The target was large ribosomal subunit protein uL15/eL18 domain-containing protein, from Archaea.

Target sequence: MISQTLIKQREKRKTNPALVEIIEFARKKELLELAKRLSGPTRKQTKINVGEIDRLKEKNILVIGKVLGEGEIEHKINISALSFSKQAKEKLKKAGCEIRTIKEEIEKNHKLEGVKII

Starting antibody Fv, numbered sequentially along each chain: VH: QVQLQESGPGLVKPSETLSLTCTVSGYSIKPIDELGWIRQPPGKGLEWIGSIDYFGFTDYNPSLKTRVTISVDTSKNQFSLKLSSVTAADTAVYYCAREGGGGGGSYYNSIDAFDIWGQGTMVTVSS VL: QSALTQPPSASGSPGQSVTISCTGTSSNIGGYDFVSWYQQHPGKAPKLMIYEVSKRPSGVPDRFSGSKSGNTASLTVSGLQAEDEADYYCSSVTDSDDTVFGGGTKLTVL

Computed backbone of the complex, before any changes:
């Protein structure tokens, strides 16, 4: 069971107001697994290249971290993240991918059904 | 309507740390935004120092990387630059600039170039 | 030394066209569609004129156009006017997601 109390305690330790805002948003939407993972240590946030993403078979991906531009992506996917490099944005757009903020993804898919969180 | 304004000391002694703040007005910083610091020595060209996004991910010019720290405080709508161990070679006009905006908070139609610049602040490194 | 090479100067008479080149490598201009051009009048901040190789932001007249071929990007200013006299800088993104600028071109309107 994911504790709202634990998430709130971790939230108070974060110095980045932008991260606190998205953690609170996820928590209020009852997406407690996402909120828990967002509230974890910042050094554990994912940095992943588009080439690595292309090798995943998932069509809906949420990255708790930054997407980088190394490699190629040939599959059309829906992807959200905290941040995207300029190279990543260009390659994802050229492949016809839908790029969203995490907040936009939650608004479109309230339960994150079918979304792989990495 | 959207404005960026650099502020900080105009005179810094050699070996000390140059510290500047960029204040954004006319909108709140959004997840798709990046803020860059760019400098221009007198009579010379533009040099990118580094950039930071809403969540604090940074990229730094490799030639300055060991001396530069860029930070963001979205609750204050502010970005900051610290450049340590300065010399006369660091004398320049310092600009902050936004990129990634123009898309209404989404990646669709974002401008991935520096579309809004501050007016610049001159920093002189001298004894 | 700038990562992108521009001619130090260019000139033209009113009404003519002038093209300013910006040469890089396959690791920046040749590899990515992130070429931007900035106009800077003396004592002023740069102004974005072209982004993503050929797109104009709102308010930039269509006599400013951009293109690229291989590792060279070009800014063309047609119908040259006195107020176009300024410094022009190209910019691109590298394989490392770094921003680089050209050395600048002083455009003189004769």
């Amino acid at each position: 069971m994911i504790s709202q109390t634990l998430i709130k305690q971790r939230e108070k330790r974060k110095t980045n107001p932008a991260l606190v805002e998205i953690i609170e948003f996820a928590r209020k939407k009852e997406l407690l697994e996402l909120a828990k993972r967002l509230s974890g240590p910042t050094r554990k946030q994912t940095k992943i290249n588009v080439g690595e993403i292309d090798r995943l078979k998932e069509k809906n991906i949420l990255v708790i971290g930054k997407v980088l531009g190394e490699g190629e992506i040939e599959h059309k996917i829906n992807i959200s993240a905290l941040s995207f490099s300029k190279q990543a944005k260009e390659k994802l757009k050229k492949a016809g991918c839908e790029i969203r903020t995490i907040k936009e993804e939650i608004e479109k898919n309230h339960k994150l059904e079918g979304v792989k969180i990495i | 309507q959207v404005q960026l304004q650099e502020s900080g000391p105009g005179l810094v002694k050699p070996s000390e740390t140059l510290s500047l703040t960029c204040t954004v007005s006319g909108y709140s910083i959004k997840p798709i935004d990046e803020l860059g610091w760019i400098r221009q020595p007198p009579g010379k060209g533009l040099e990118w120092i580094g950039s930071i996004d809403y969540f604090g991910f940074t990229d730094y010019n490799p030639s300055l990387k060991t001396r530069v720290t860029i930070s963001v405080d979205t609750s204050k709508n502010q970005f900051s630059l610290k450049l340590s161990s300065v010399t006369a070679a660091d004398t320049a006009v310092y600009y902050c600039a936004r990129e990634g905006g123009g898309g209404g908070g989404s990646y669709y139609n974002s401008i991935d170039a520096f579309d809004i610049w501050g007016q610049g602040t001159m920093v002189t490194v001298s004894s | 030394q700038s990562a992108l090479t521009q001619p130090p100067s260019a000139s033209g008479s009113p009404g003519q066209s002038v093209t300013i080149s910006c040469t890089g490598t396959s690791s920046n201009i040749g590899g990515y569609d992130f070429v931007s051009w900035y106009q800077q009048h003396p004592g002023k901040a740069p102004k974005l004129m072209i982004y993503e190789v050929s797109k104009r932001p709102s308010g930039v007249p269509d006599r400013f156009s951009g293109s690229k071929s291989g590792n060279t990007a070009s800014l063309t200013v047609s119908g040259l006017q006195a107020e176009d006299e300024a410094d022009y800088y190209c910019s691109s993104v590298t394989d490392s997601d770094d921003t680089v600028f050209g050395g600048g071109t002083k455009l003189t309107v004769l």

All structures and binding effects below were model predictions, and experiments might show otherwise.

## Trial 1: heavy-chain position 57

With leucine in place of heavy-chain Phe57, in CDR-H2, predicted affinity decreased relative to the starting design. An aromatic ring became a branched aliphatic side chain, but neither design was placed reliably on the target, so contacts could not explain the difference.

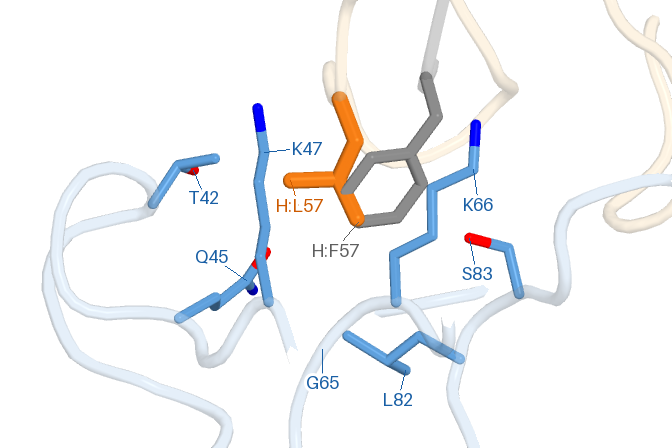
Leucine in place of heavy-chain Phe57 near target Lys66, Leu82 and Ser83, with the old side chain gray, the new one orange and target residues blue. Here and below, any dashes link polar atoms that lie close in one sampled model; some don't hold up in repeat predictions, and the text doesn't count them.

## Trial 2: heavy-chain 57 and 99, light-chain 96 and 97

Leucine in place of heavy-chain Phe57, tryptophan in place of heavy-chain Glu99, threonine in place of light-chain Ser96 and tyrosine in place of light-chain Asp97 together came out behind in the prediction. CDR-H3 and CDR-L3 each traded a negative charge for an aromatic ring. The binding mode stayed uncertain, and no single substitution could be blamed.

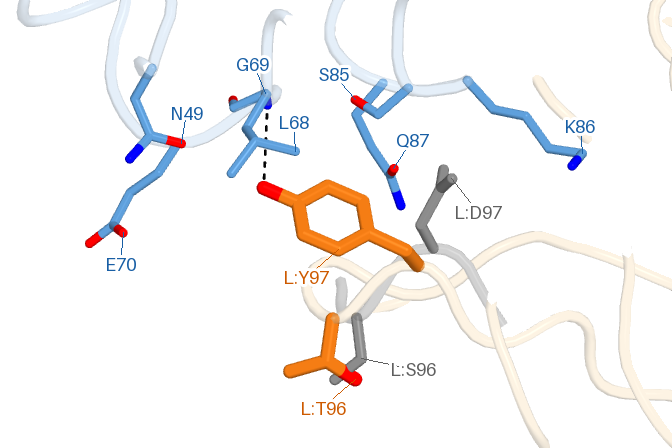
Threonine and tyrosine in place of light-chain Ser96 and Asp97, near target Ser85, Lys86 and Gln87.

## Trial 3: heavy-chain position 106

Glycine in place of heavy-chain Ser106 was inferior by the score. It removed a hydroxyl and extended a run of glycines in CDR-H3, possibly loosening the loop, though there were no dependable contacts to compare.

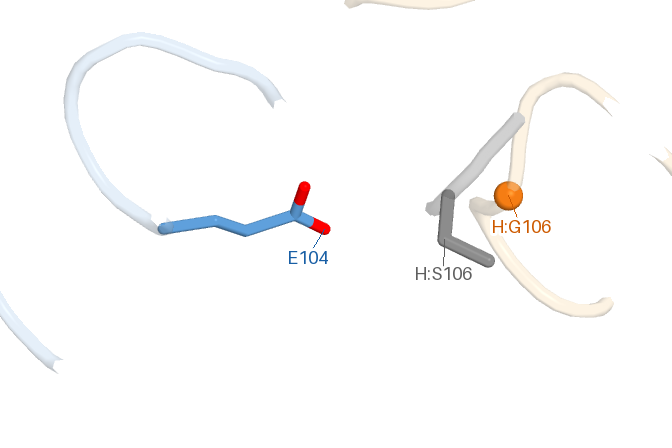
Glycine in place of heavy-chain Ser106, near target Glu104.

## Trial 4: light-chain position 97

Tryptophan in place of light-chain Asp97 decreased predicted affinity. Exchanging this small acidic CDR-L3 residue for a bulky indole left the antibody's placement unresolved and the cause unclear.

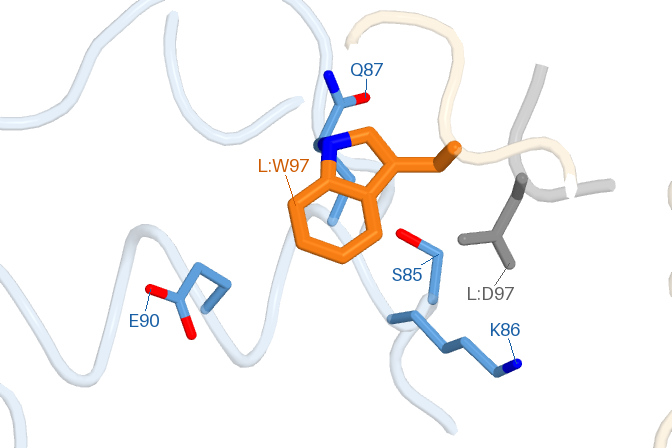
Tryptophan in place of light-chain Asp97, near target Ser85, Lys86, Gln87 and Glu90.

## Trial 5: heavy-chain 55, light-chain 33, 96 and 97

With leucine in place of heavy-chain Phe55, and glutamate, proline and asparagine in place of light-chain Asp33, Ser96 and Asp97, respectively, the design fell behind in the prediction. CDR-H2 lost a ring, CDR-L1 gained a longer acid, and CDR-L3 lost a charge and some backbone freedom. These effects were inseparable, and no reliable complex emerged.

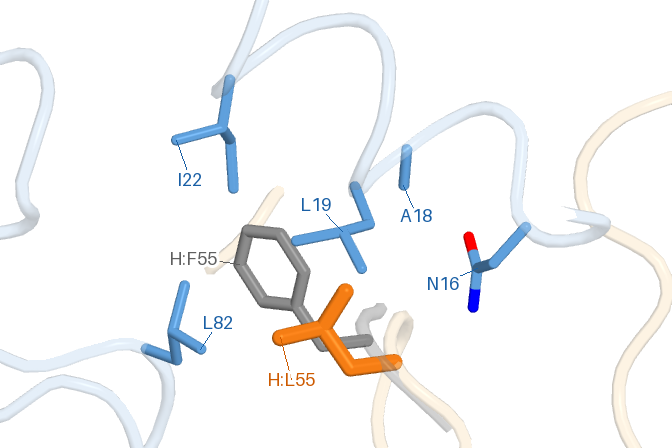
Leucine in place of heavy-chain Phe55, near target Asn16, Ala18, Leu19, Ile22 and Leu82.

## Trial 6: heavy-chain position 105

Alanine in place of heavy-chain Gly105 proved inferior by the score. The added methyl group may have restricted how CDR-H3 could bend, but the modelled complex was too uncertain to tell.

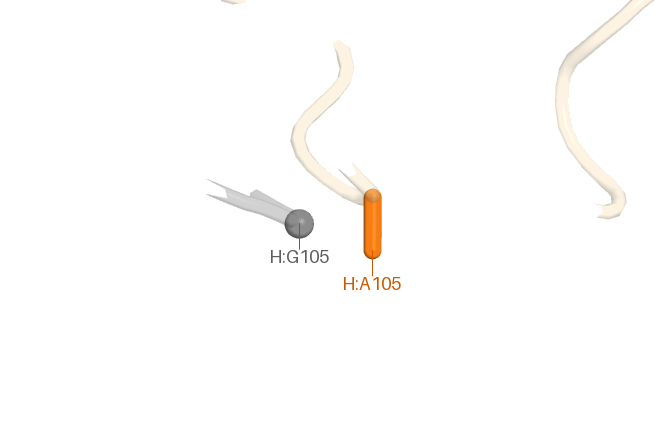
Alanine in place of heavy-chain Gly105, with no target residue close enough to be drawn.

## Trial 7: heavy-chain position 31

Predicted affinity decreased with asparagine in place of heavy-chain Pro31. A flexible, polar residue replaced a rigid one in CDR-H1, with no trustworthy contacts to account for the result.

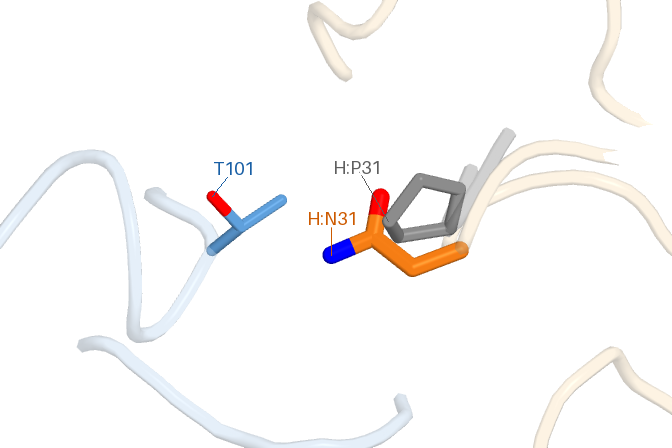
Asparagine in place of heavy-chain Pro31, near target Thr101.

## Trial 8: heavy-chain 31 and 112, light-chain 94 and 97

Phenylalanine and threonine in place of heavy-chain Pro31 and Asp112, combined with proline and asparagine in place of light-chain Thr94 and Asp97, came out behind in the prediction. Two negative charges were removed, which might disfavor binding to a lysine-rich target, but without a settled binding mode this remained conjecture.

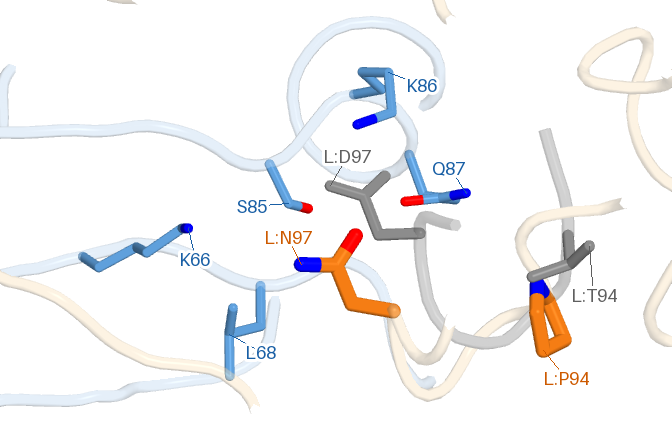
Proline and asparagine in place of light-chain Thr94 and Asp97, near target Lys66, Lys86 and Gln87.

## Trial 9: heavy-chain position 107

Tryptophan in place of heavy-chain Tyr107 was inferior by the score. This enlarged a CDR-H3 ring and removed its hydroxyl, with no interpretable contacts before or after. The starting sequence remained the best design so far.

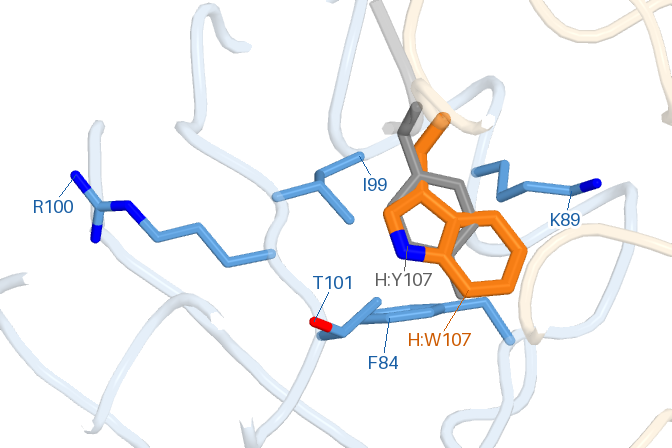
Tryptophan in place of heavy-chain Tyr107, near target Phe84, Lys89, Ile99, Arg100 and Thr101.

## Trial 10: light-chain position 97

Glycine in place of light-chain Asp97 increased predicted affinity and was carried forward. The antibody could now be placed on the target, with the glycine only grazing target Gln87, too little contact to explain the gain. Since tryptophan had failed here, losing the charge was apparently insufficient. Glycine's small size or flexibility may have let CDR-L3 settle against the target.

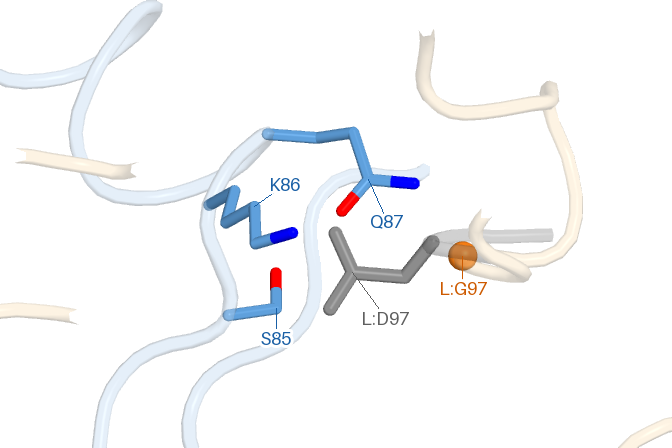
Glycine in place of light-chain Asp97, near target Ser85, Lys86 and Gln87.

## Trial 11: heavy-chain position 55

With tyrosine in place of heavy-chain Phe55, the modelled interface improved greatly, and this became the best design so far. The phenylalanine had lain against target Ala18, Leu19 and Leu82, its backbone hydrogen-bonded to target Asn16. Tyrosine kept these interactions and also reached target Ile22, while heavy-chain Asp112 gained a salt bridge to target Lys93. The added hydroxyl had no hydrogen bond of its own, so the benefit may have come from fuller coverage of this hydrophobic patch and a shift in the antibody's seating.

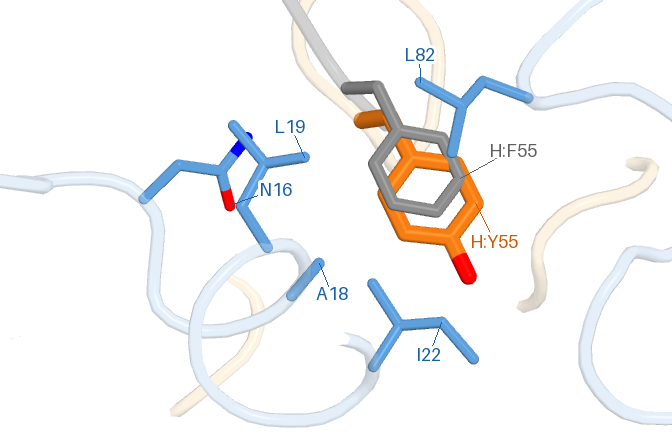
Tyrosine in place of heavy-chain Phe55, near target Asn16, Ala18, Leu19, Ile22 and Leu82.

## Trial 12: light-chain position 34

Leucine in place of light-chain Phe34, in CDR-L1, came out ahead in the prediction and was retained. The ring had contacted target Lys86, Gln87 and Glu90. Leucine kept Lys86 and Glu90, while light-chain Val93 took up the contact with target Gln87. The smaller side chain may have let the light-chain loops fit more closely around this polar helix.

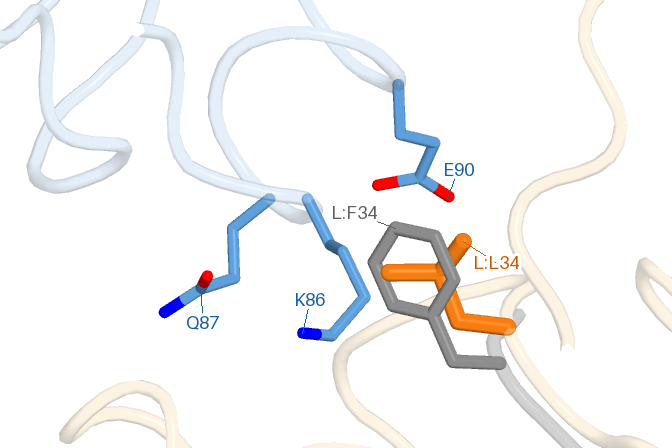
Leucine in place of light-chain Phe34, near target Lys86, Gln87 and Glu90.

## Trial 13: heavy-chain 32, 53 and 110, light-chain 95

Threonine, histidine and threonine in place of heavy-chain Ile32, Asp53 and Ser110, with asparagine in place of light-chain Asp95, were superior by the score, and all four were kept.

In CDR-H2, Asp53 had hydrogen-bonded to target Ser83, whereas histidine rested against that serine and bonded to the backbone of target Leu82. Heavy-chain position 32 still only brushed target Thr101, and light-chain position 95 kept its backbone hydrogen bond to target Gln87. Heavy-chain Thr110 retained only marginal contact with target Lys93, to which the serine had hydrogen-bonded. Elsewhere in the heavy chain, Asp112 gained contact with target Lys86, and Glu34 lost its salt bridge to that lysine. Better packing may have outweighed the lost polar interactions, but no substitution could be credited individually.

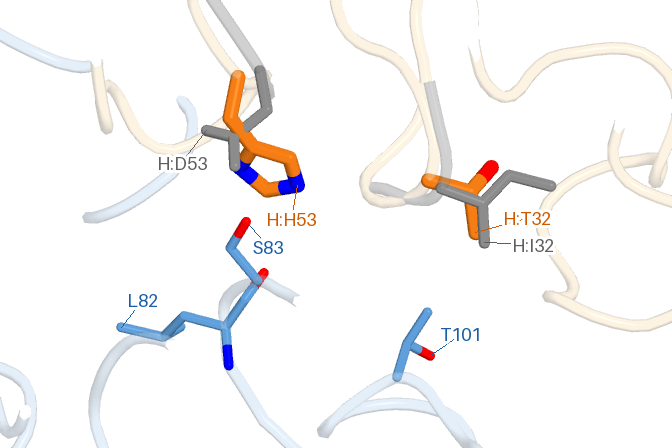
Threonine and histidine in place of heavy-chain Ile32 and Asp53, near target Leu82, Ser83 and Thr101.

## Trial 14: light-chain position 93

Tyrosine in place of light-chain Val93, in CDR-L3, left predicted affinity essentially unchanged and was not adopted. Valine had contacted target Lys86 and Gln87, whereas tyrosine kept only the lysine. Heavy-chain Glu34 regained its salt bridge to target Lys86, but light-chain Asn95 lost its backbone hydrogen bond to target Gln87. The gain and losses may have cancelled.

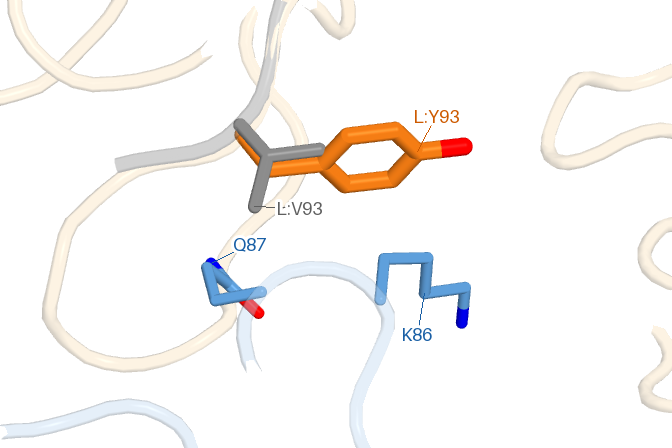
Tyrosine in place of light-chain Val93, near target Lys86 and Gln87.

## Final design and interface preferences

The best design overall came from trial 13: VH: QVQLQESGPGLVKPSETLSLTCTVSGYSIKPTDELGWIRQPPGKGLEWIGSIHYYGFTDYNPSLKTRVTISVDTSKNQFSLKLSSVTAADTAVYYCAREGGGGGGSYYNTIDAFDIWGQGTMVTVSS VL: QSALTQPPSASGSPGQSVTISCTGTSSNIGGYDLVSWYQQHPGKAPKLMIYEVSKRPSGVPDRFSGSKSGNTASLTVSGLQAEDEADYYCSSVTNSGDTVFGGGTKLTVL

It carried heavy-chain Thr32, His53, Tyr55 and Thr110 and light-chain Leu34, Asn95 and Gly97. It was far ahead of the start in the prediction, with a confidently modelled interface.

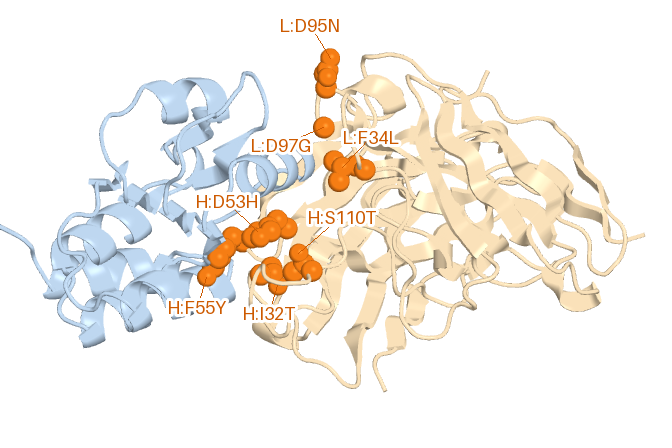
The whole final complex, with the target pale blue, the binder pale orange and side chains that differ from the start as orange spheres.

The predictions favored aromatic coverage of two target patches. Heavy-chain Tyr55 covered target Ala18, Leu19, Ile22 and Leu82, flanked by His53 and Phe57 against target Ser83. Heavy-chain Tyr107 lay across target Phe84, Lys89 and Ile99 to Thr101.

Target lysines were paired with acids: Lys66, Lys86 and Lys89 with heavy-chain Asp59, Glu99 and Asp112, and Lys94 with light-chain Asp33, although that aspartate also sat close to the like charge of target Glu90. Hydroxyl-bearing heavy-chain Tyr54 and Ser106 hydrogen-bonded to target Glu21 and Glu104. Around target Lys86 and Gln87, the predictions favored compact light-chain residues, namely Leu34 and Gly97, with Val93 doing as well as tyrosine and the backbones of Thr94 and Asn95 bonding to the glutamine.

The predictions disfavored tryptophan at light-chain 97 or heavy-chain 107 and replacement of heavy-chain Pro31, Phe57, Gly105 or Ser106, although these cautions came only from the few substitutions tried in designs with uncertain binding modes.